# Mutating a minibinder against a cold-shock protein

The target is a cold-shock protein from Planctomycetota.

Target sequence: MTETGKINTLETVEGEVKWFDARKGFGFIVGPENQDIFVHFSVIDQESGFRTLKDGERVVYSATQGDKGWSATHAKALDRSSVGSTTD

Starting binder: KTLSEEEIYALFSTVWDTIERNTGDREEAREDLLSFATSYAEHNGLDTEEMRAAAERFLEEKARES

In silico complex, binder last:
Amino acid sequence: MTETGKINTLETVEGEVKWFDARKGFGFIVGPENQDIFVHFSVIDQESGFRTLKDGERVVYSATQGDKGWSATHAKALDRSSVGSTTD
Amino acid sequence: KTLSEEEIYALFSTVWDTIERNTGDREEAREDLLSFATSYAEHNGLDTEEMRAAAERFLEEKARES
Repeated sequence: MTETGKINTLETVEGEVKWFDARKGFGFIVGPENQDIFVHFSVIDQESGFRTLKDGERVVYSATQGDKGWSATHAKALDRSSVGSTTD
Repeated sequence: KTLSEEEIYALFSTVWDTIERNTGDREEAREDLLSFATSYAEHNGLDTEEMRAAAERFLEEKARES
């Protein structure tokens, strides 16, 4: 009998993309306990271009664990070489 | 490594929740789950036909729940 569940969230953690299918818009991140964390393109934070990730890419993300598994609520690639940065 | 039946079901449940939230069409959501099952199996070196069959069973259970 469970009265209080464990905190099942990850907030602003760094990880690595296990794989991402850019055509279908989903994939997985390897979590801190080596668990698969489902990531859908809709939660990917991109400044421009398609919301996609690359296999093996470093990301910062947040995720929650539901009854059945982990899914990302926000993700952003760290390994972006972007020329769109604002400079003075 | 290999996934147990329970792990596969939990995986599909997690994916299905997300697909449904982001897809307004039940038929499109079904197609997305089957595509997911195929991609997952390929990326993890699992039997593609076995994984798709598991996804079809999952979808049948979801249809019966409605």

Every structure and effect on binding described here comes from computation, not from experiment.

## E5K + S35D + H43R

With E5K + S35D + H43R, predicted affinity worsens. Binder position 5 makes no lasting contact, while D35 and R43 rest against target K24 and W19, as their predecessors do. Binder S39 loses its hydrogen bond to target D21, a possible cause. The starting design remains the template, the best design so far.

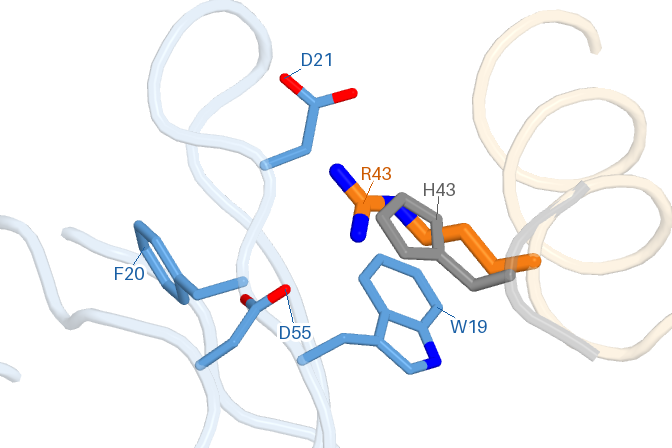
H43R near target W19 and D55, with the old side chain gray, the new one orange and target residues blue. Dashes in these pictures mark polar contacts in a single prediction; only those that persist from model to model count as bonds in the text.

## A10I + S13Q + F36Y

These mutations send predicted binding far below the template's, leaving no reliable model of the complex. In the template, A10 and S13 touch target K68, and F36 nestles among target F26, F28 and F38. Tyrosine's hydroxyl may suit that greasy patch poorly, though its effect isn't isolated.

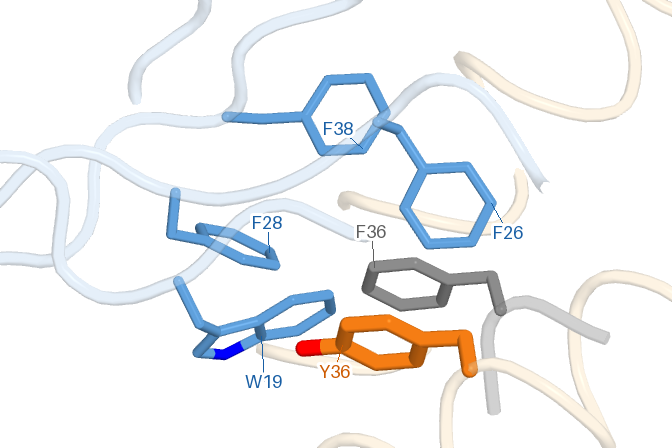
F36Y among target F26, F28 and F38.

## S35D + S39V + H43R

What this trio does to predicted binding is leave it about as is. Binder V39 gives up serine's hydrogen bond to target D21 but fits against W19, D21, K24 and F26. Binder D35 and R43 now form salt bridges with target K24 and D55, respectively. The extra contacts bring no clear gain, so the template stays.

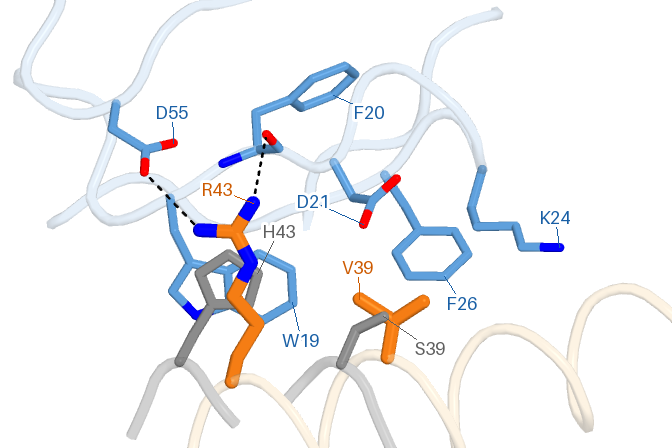
S39V + H43R beside target W19, D21, K24, F26 and D55.

## Y9E + D32E + N44Y

The binder with these mutations should bind more avidly than the template. On its second helix, N44 only grazes target W19, whereas Y44 lies against K18 and W19 and hydrogen-bonds to both and to target D36. Tyrosine's reach and hydroxyl plausibly help, but the credit is shared with binder E9, still skimming target K68, and E32, newly brushing target F26 and H40. All three carry forward.

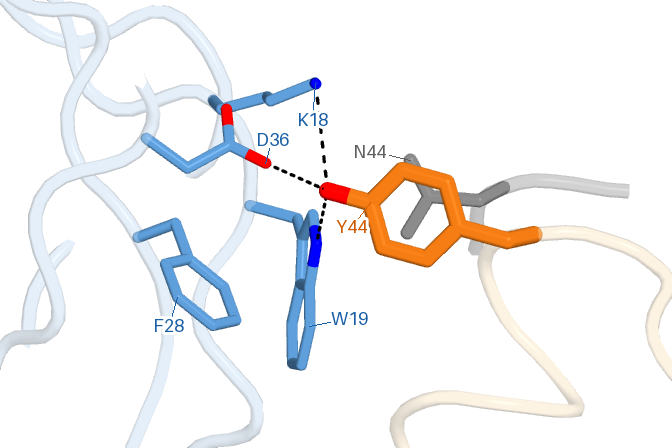
N44Y with target K18, W19 and D36.

## A10Y + S13W + Y40I

For this variant, predicted affinity falls sharply. Binder Y10 and W13 keep contact with target K68, and Y10 adds a hydrogen bond to the backbone of target D67. At binder position 40, however, tyrosine's contact with target F28 gives way to isoleucine's with W19. Losing that aromatic pairing may outweigh the additions.

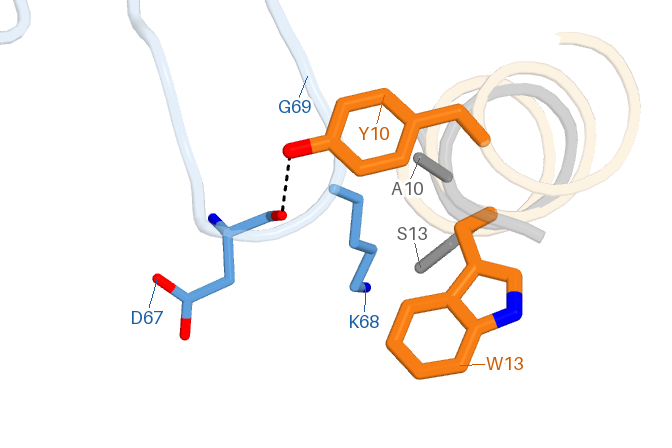
A10Y + S13W beside target D67, K68 and G69.

## S35Y + F36I + Y40V

Put these on the binder and computed binding is far down against the template. Binder I36 reaches only F26 of the three target phenylalanines, and V40 hardly reaches target F28. Binder Y35 leans on target K24, replacing a backbone hydrogen bond. The smaller, branched side chains at 36 and 40 probably leave the aromatic surface poorly covered.

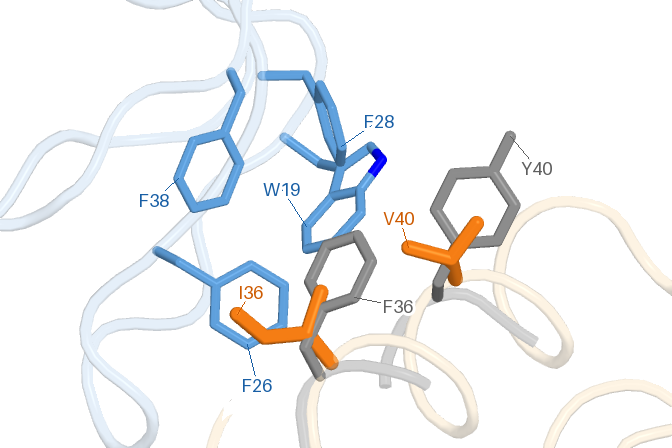
F36I + Y40V facing target W19, F26, F28 and F38.

## E9D + T18Y + F36R

The predicted effect here is to weaken binding greatly, with no dependable placement of the binder. Its position 9 is peripheral, but F36R would push a charge into the target's phenylalanines, and T18Y might crowd target F38 and H40.

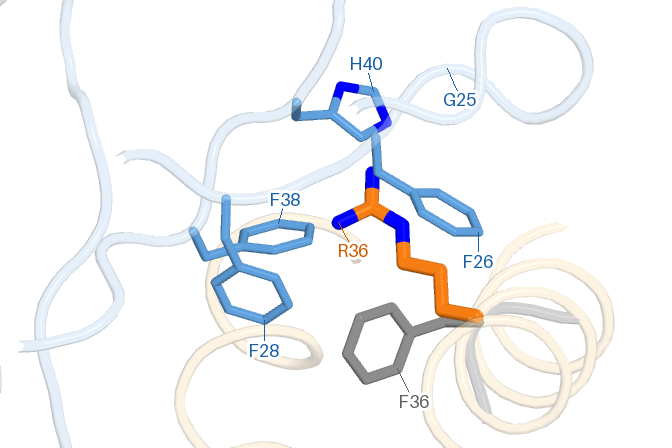
F36R, overlaid on the template's pose, near target F26, F28 and F38.

## N22L + S39V + H43R

This variant should hold the target more tightly than the template does. On the first helix, L22 trades asparagine's hydrogen bond to target S42 for nonpolar contact with H40 and V43. Binder V39 again fits among target W19, D21, K24 and F26, and R43 pairs with target D55. Binder T14, T18 and I19 gain contacts with target K68, S71 and F38, respectively.

S39V + H43R made little difference alongside S35D, so leucine or the changed template may matter. All three mutations carry forward.

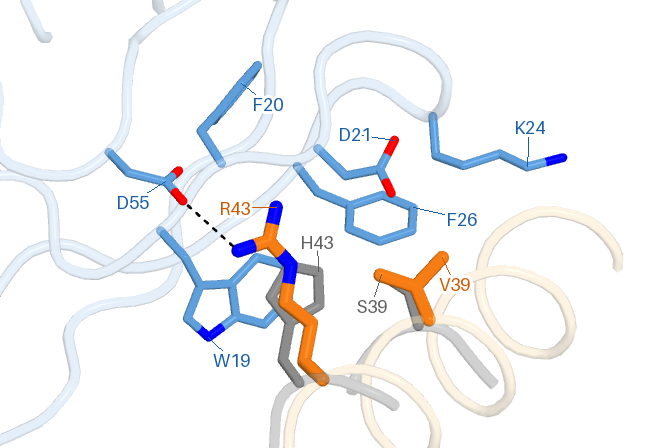
S39V + H43R against target W19, D21, K24, F26 and D55.

## L11M + T14S + T18N

With these first-helix mutations, modelled affinity worsens greatly. Binder M11 loses leucine's contact with target F28, and S14 lacks threonine's hydrogen bonds to the target backbone at K68 and G69. N18 still touches target F38 and bonds to S71, but binder I19 and L22 lose contacts. Even conservative swaps seem to unsettle this helix.

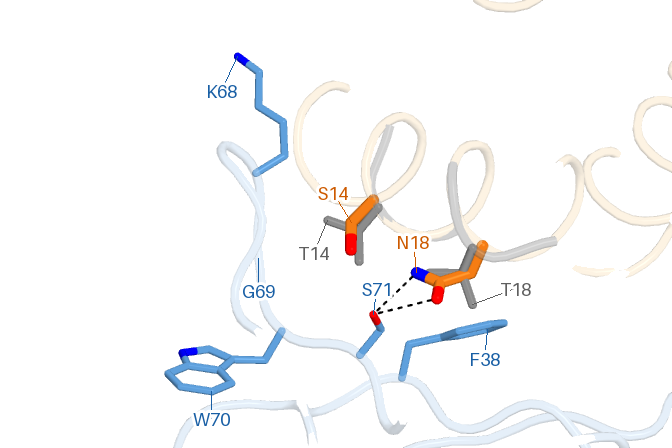
T14S + T18N near target F38, K68, G69 and S71.

## E31R + S35D + E60A

These mutations leave predicted binding roughly level with the template, which stays. Binder positions 31 and 60 have no lasting target contact before or after. D35 turns serine's glancing contact with target K24 into a salt bridge, while binder V39 loses touch with that lysine. The two changes may cancel.

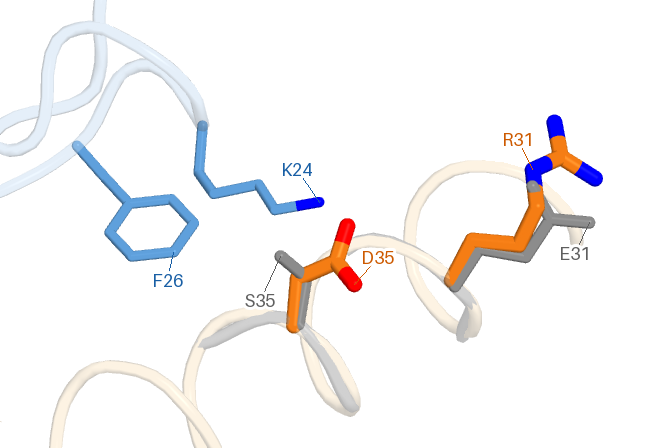
S35D + E31R with target K24 and F26.

## S13E + I19W + V39D

What this set does to predicted binding is weaken it severely, and no trustworthy complex emerges. Binder D39 would place a negative charge beside target D21, and W19 may be too bulky where isoleucine meets target F38. Any attraction between binder E13 and target K68 appears insufficient.

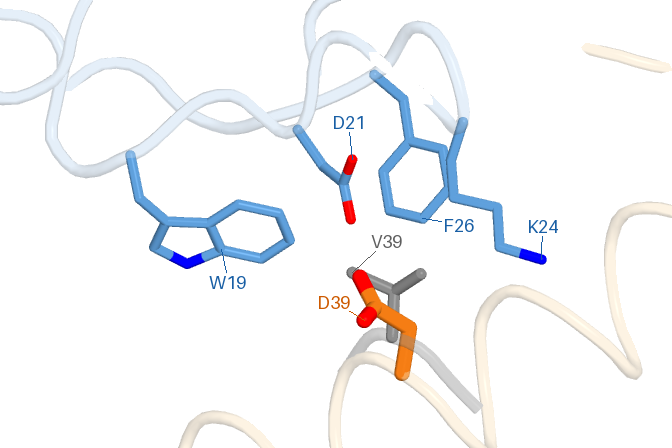
V39D among target W19, D21, K24 and F26.

## T18I + E32W + F36D

This binder should bind far less avidly than the template. Its placement is uncertain, so the explanation rests on chemistry. T18I and E32W remove the groups that hydrogen-bond to target S71 and H40, and F36D offers the target's phenylalanines a carboxylate that is costly to bury.

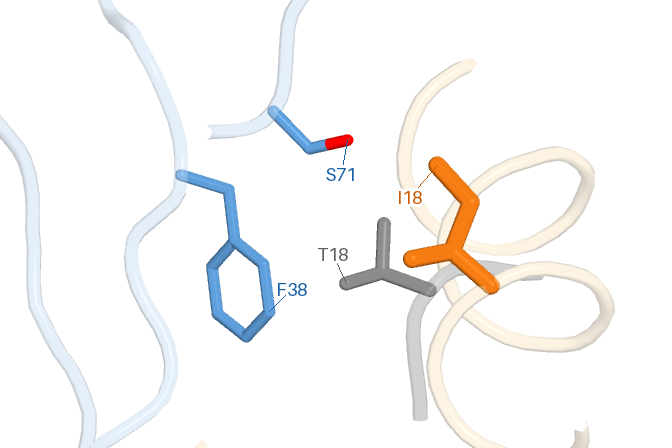
T18I, overlaid on the template's pose, beside target F38 and S71.

## T18A + E32Y + Y44I

Here computed affinity drops steeply. Each mutation costs a hydrogen bond, to target S71, H40 and W19 in turn. Binder A18 still touches target F38, but Y32 only skims the surface and I44 loses steady contact. Hydrophobicity alone seems a poor substitute for well-placed polar groups.

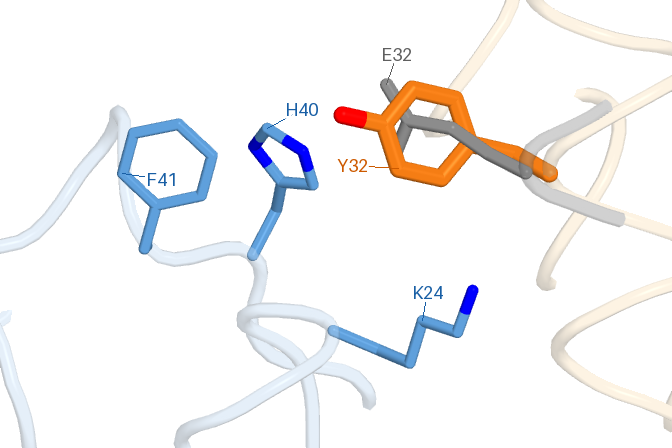
E32Y near target K24, H40 and F41.

## T14V + E32M + Y44K

With these on the binder, expected binding is down from the template. V14 has threonine's shape but no hydroxyl, and touches target K68 and G69 without bonding to their backbone. M32 swaps the bond to target H40 for contact with F26. K44 leaves target W19 and sits near K18, where like charges probably repel.

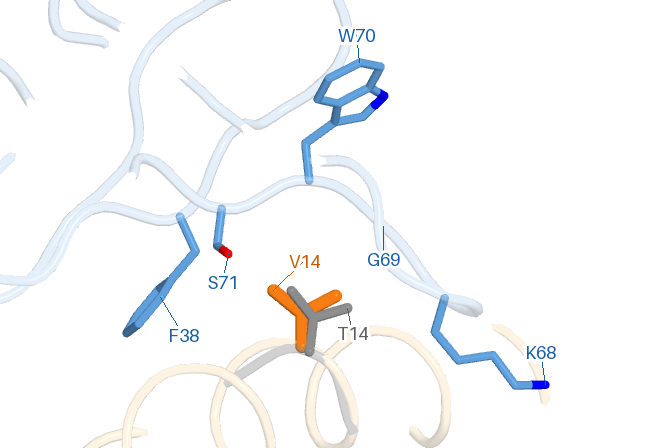
T14V beside target F38, K68 and G69.

## T18N + V39N + R43F

The modelled effect of this trio is to weaken binding drastically, with no convincing bound arrangement. Binder F43 cannot form arginine's salt bridge to target D55, and N39 puts a polar amide where valine meets target W19 and F26. T18N, facing target F38 and S71, may also contribute.

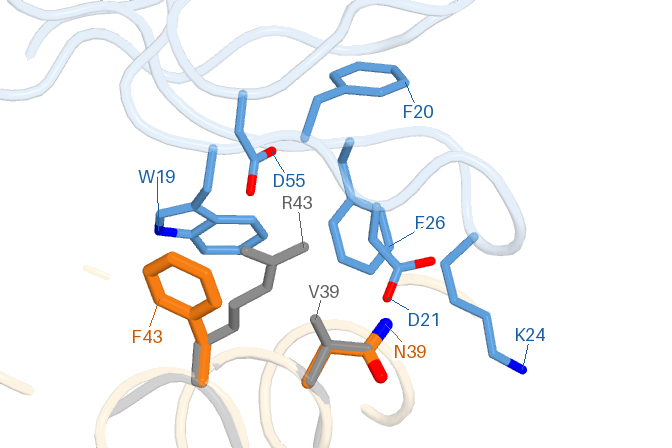
V39N + R43F, overlaid on the template's pose, near target W19, F26 and D55.

## T18N + E32G + Y40I

This variant is expected to bind much more loosely than the template. Binder N18 keeps target F38 but loses S71, G32 drops the bond to target H40, and I40 no longer reaches target F28. Glycine may also destabilize the second helix.

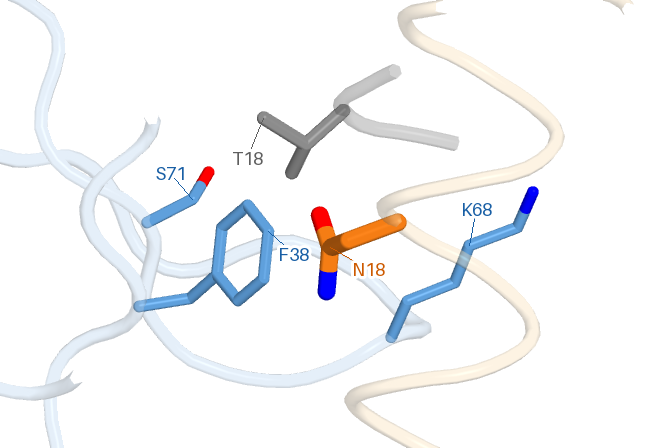
T18N with target F38, K68 and S71.

## S35V + V39F + Y44N

With these mutations, predicted affinity declines. Binder V35 settles against target K24, and F39 touches the same four target residues as valine. Returning binder position 44 to asparagine removes both its hydrogen bond and its ring contact with target W19, a likely contributor.

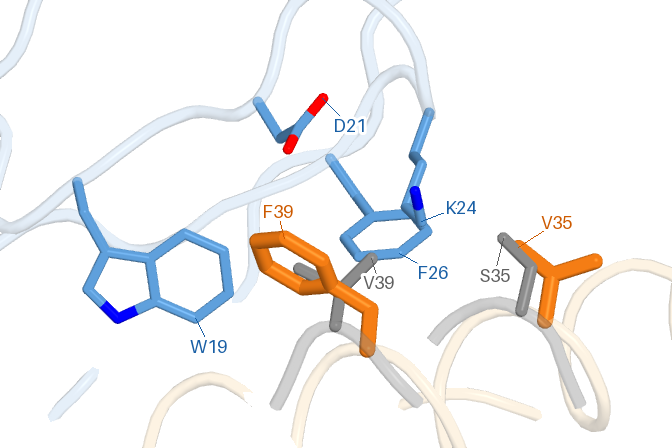
V39F + S35V near target W19, D21, K24 and F26.

## What this target wants from a binder

The best design combines Y9E + D32E + N44Y with N22L + S39V + H43R, and is predicted to bind far better than the start, with a confidently modelled interface.

Final binder: KTLSEEEIEALFSTVWDTIERLTGDREEAREELLSFATVYAERYGLDTEEMRAAAERFLEEKARES

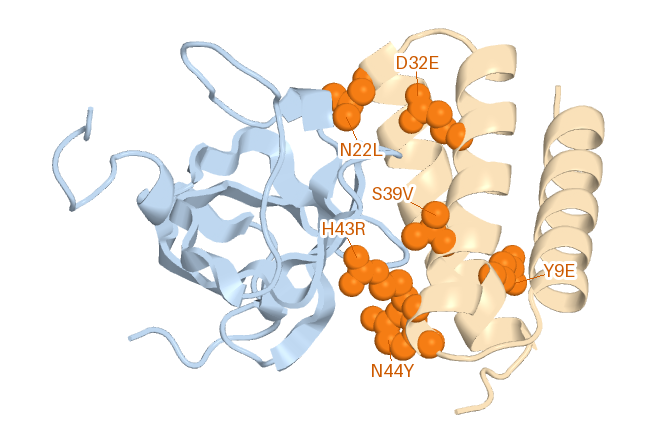
The final complex, with the target pale blue, the binder pale orange and side chains that differ from the start as orange spheres.

The predictions favor covering the aromatic face of the target's strands with rings and nonpolar side chains. Binder F36 spans target F26, F28 and F38. Binder Y40 and L11 cover target F28, while binder V15 and I19 cover target F38. At the edges, nonpolar L22 meets target H40 and V43, and compact V39 meets target W19 and F26.

Around that core, they favor specific polar partners: threonines at binder positions 14 and 18 for the target's K68–G69 backbone and S71, glutamate at 32 for target H40, arginine at 43 for target D55, and tyrosine at 44 for target W19.

Because mutations come in threes, each preference is an inference. Still, the predictions argue against replacing binder F36, shrinking Y40, putting aspartate or asparagine at 39, or stripping the hydrogen-bonding groups from 14, 18, 32 and 44. Variants that add a salt bridge to target K24 show no clear predicted gain.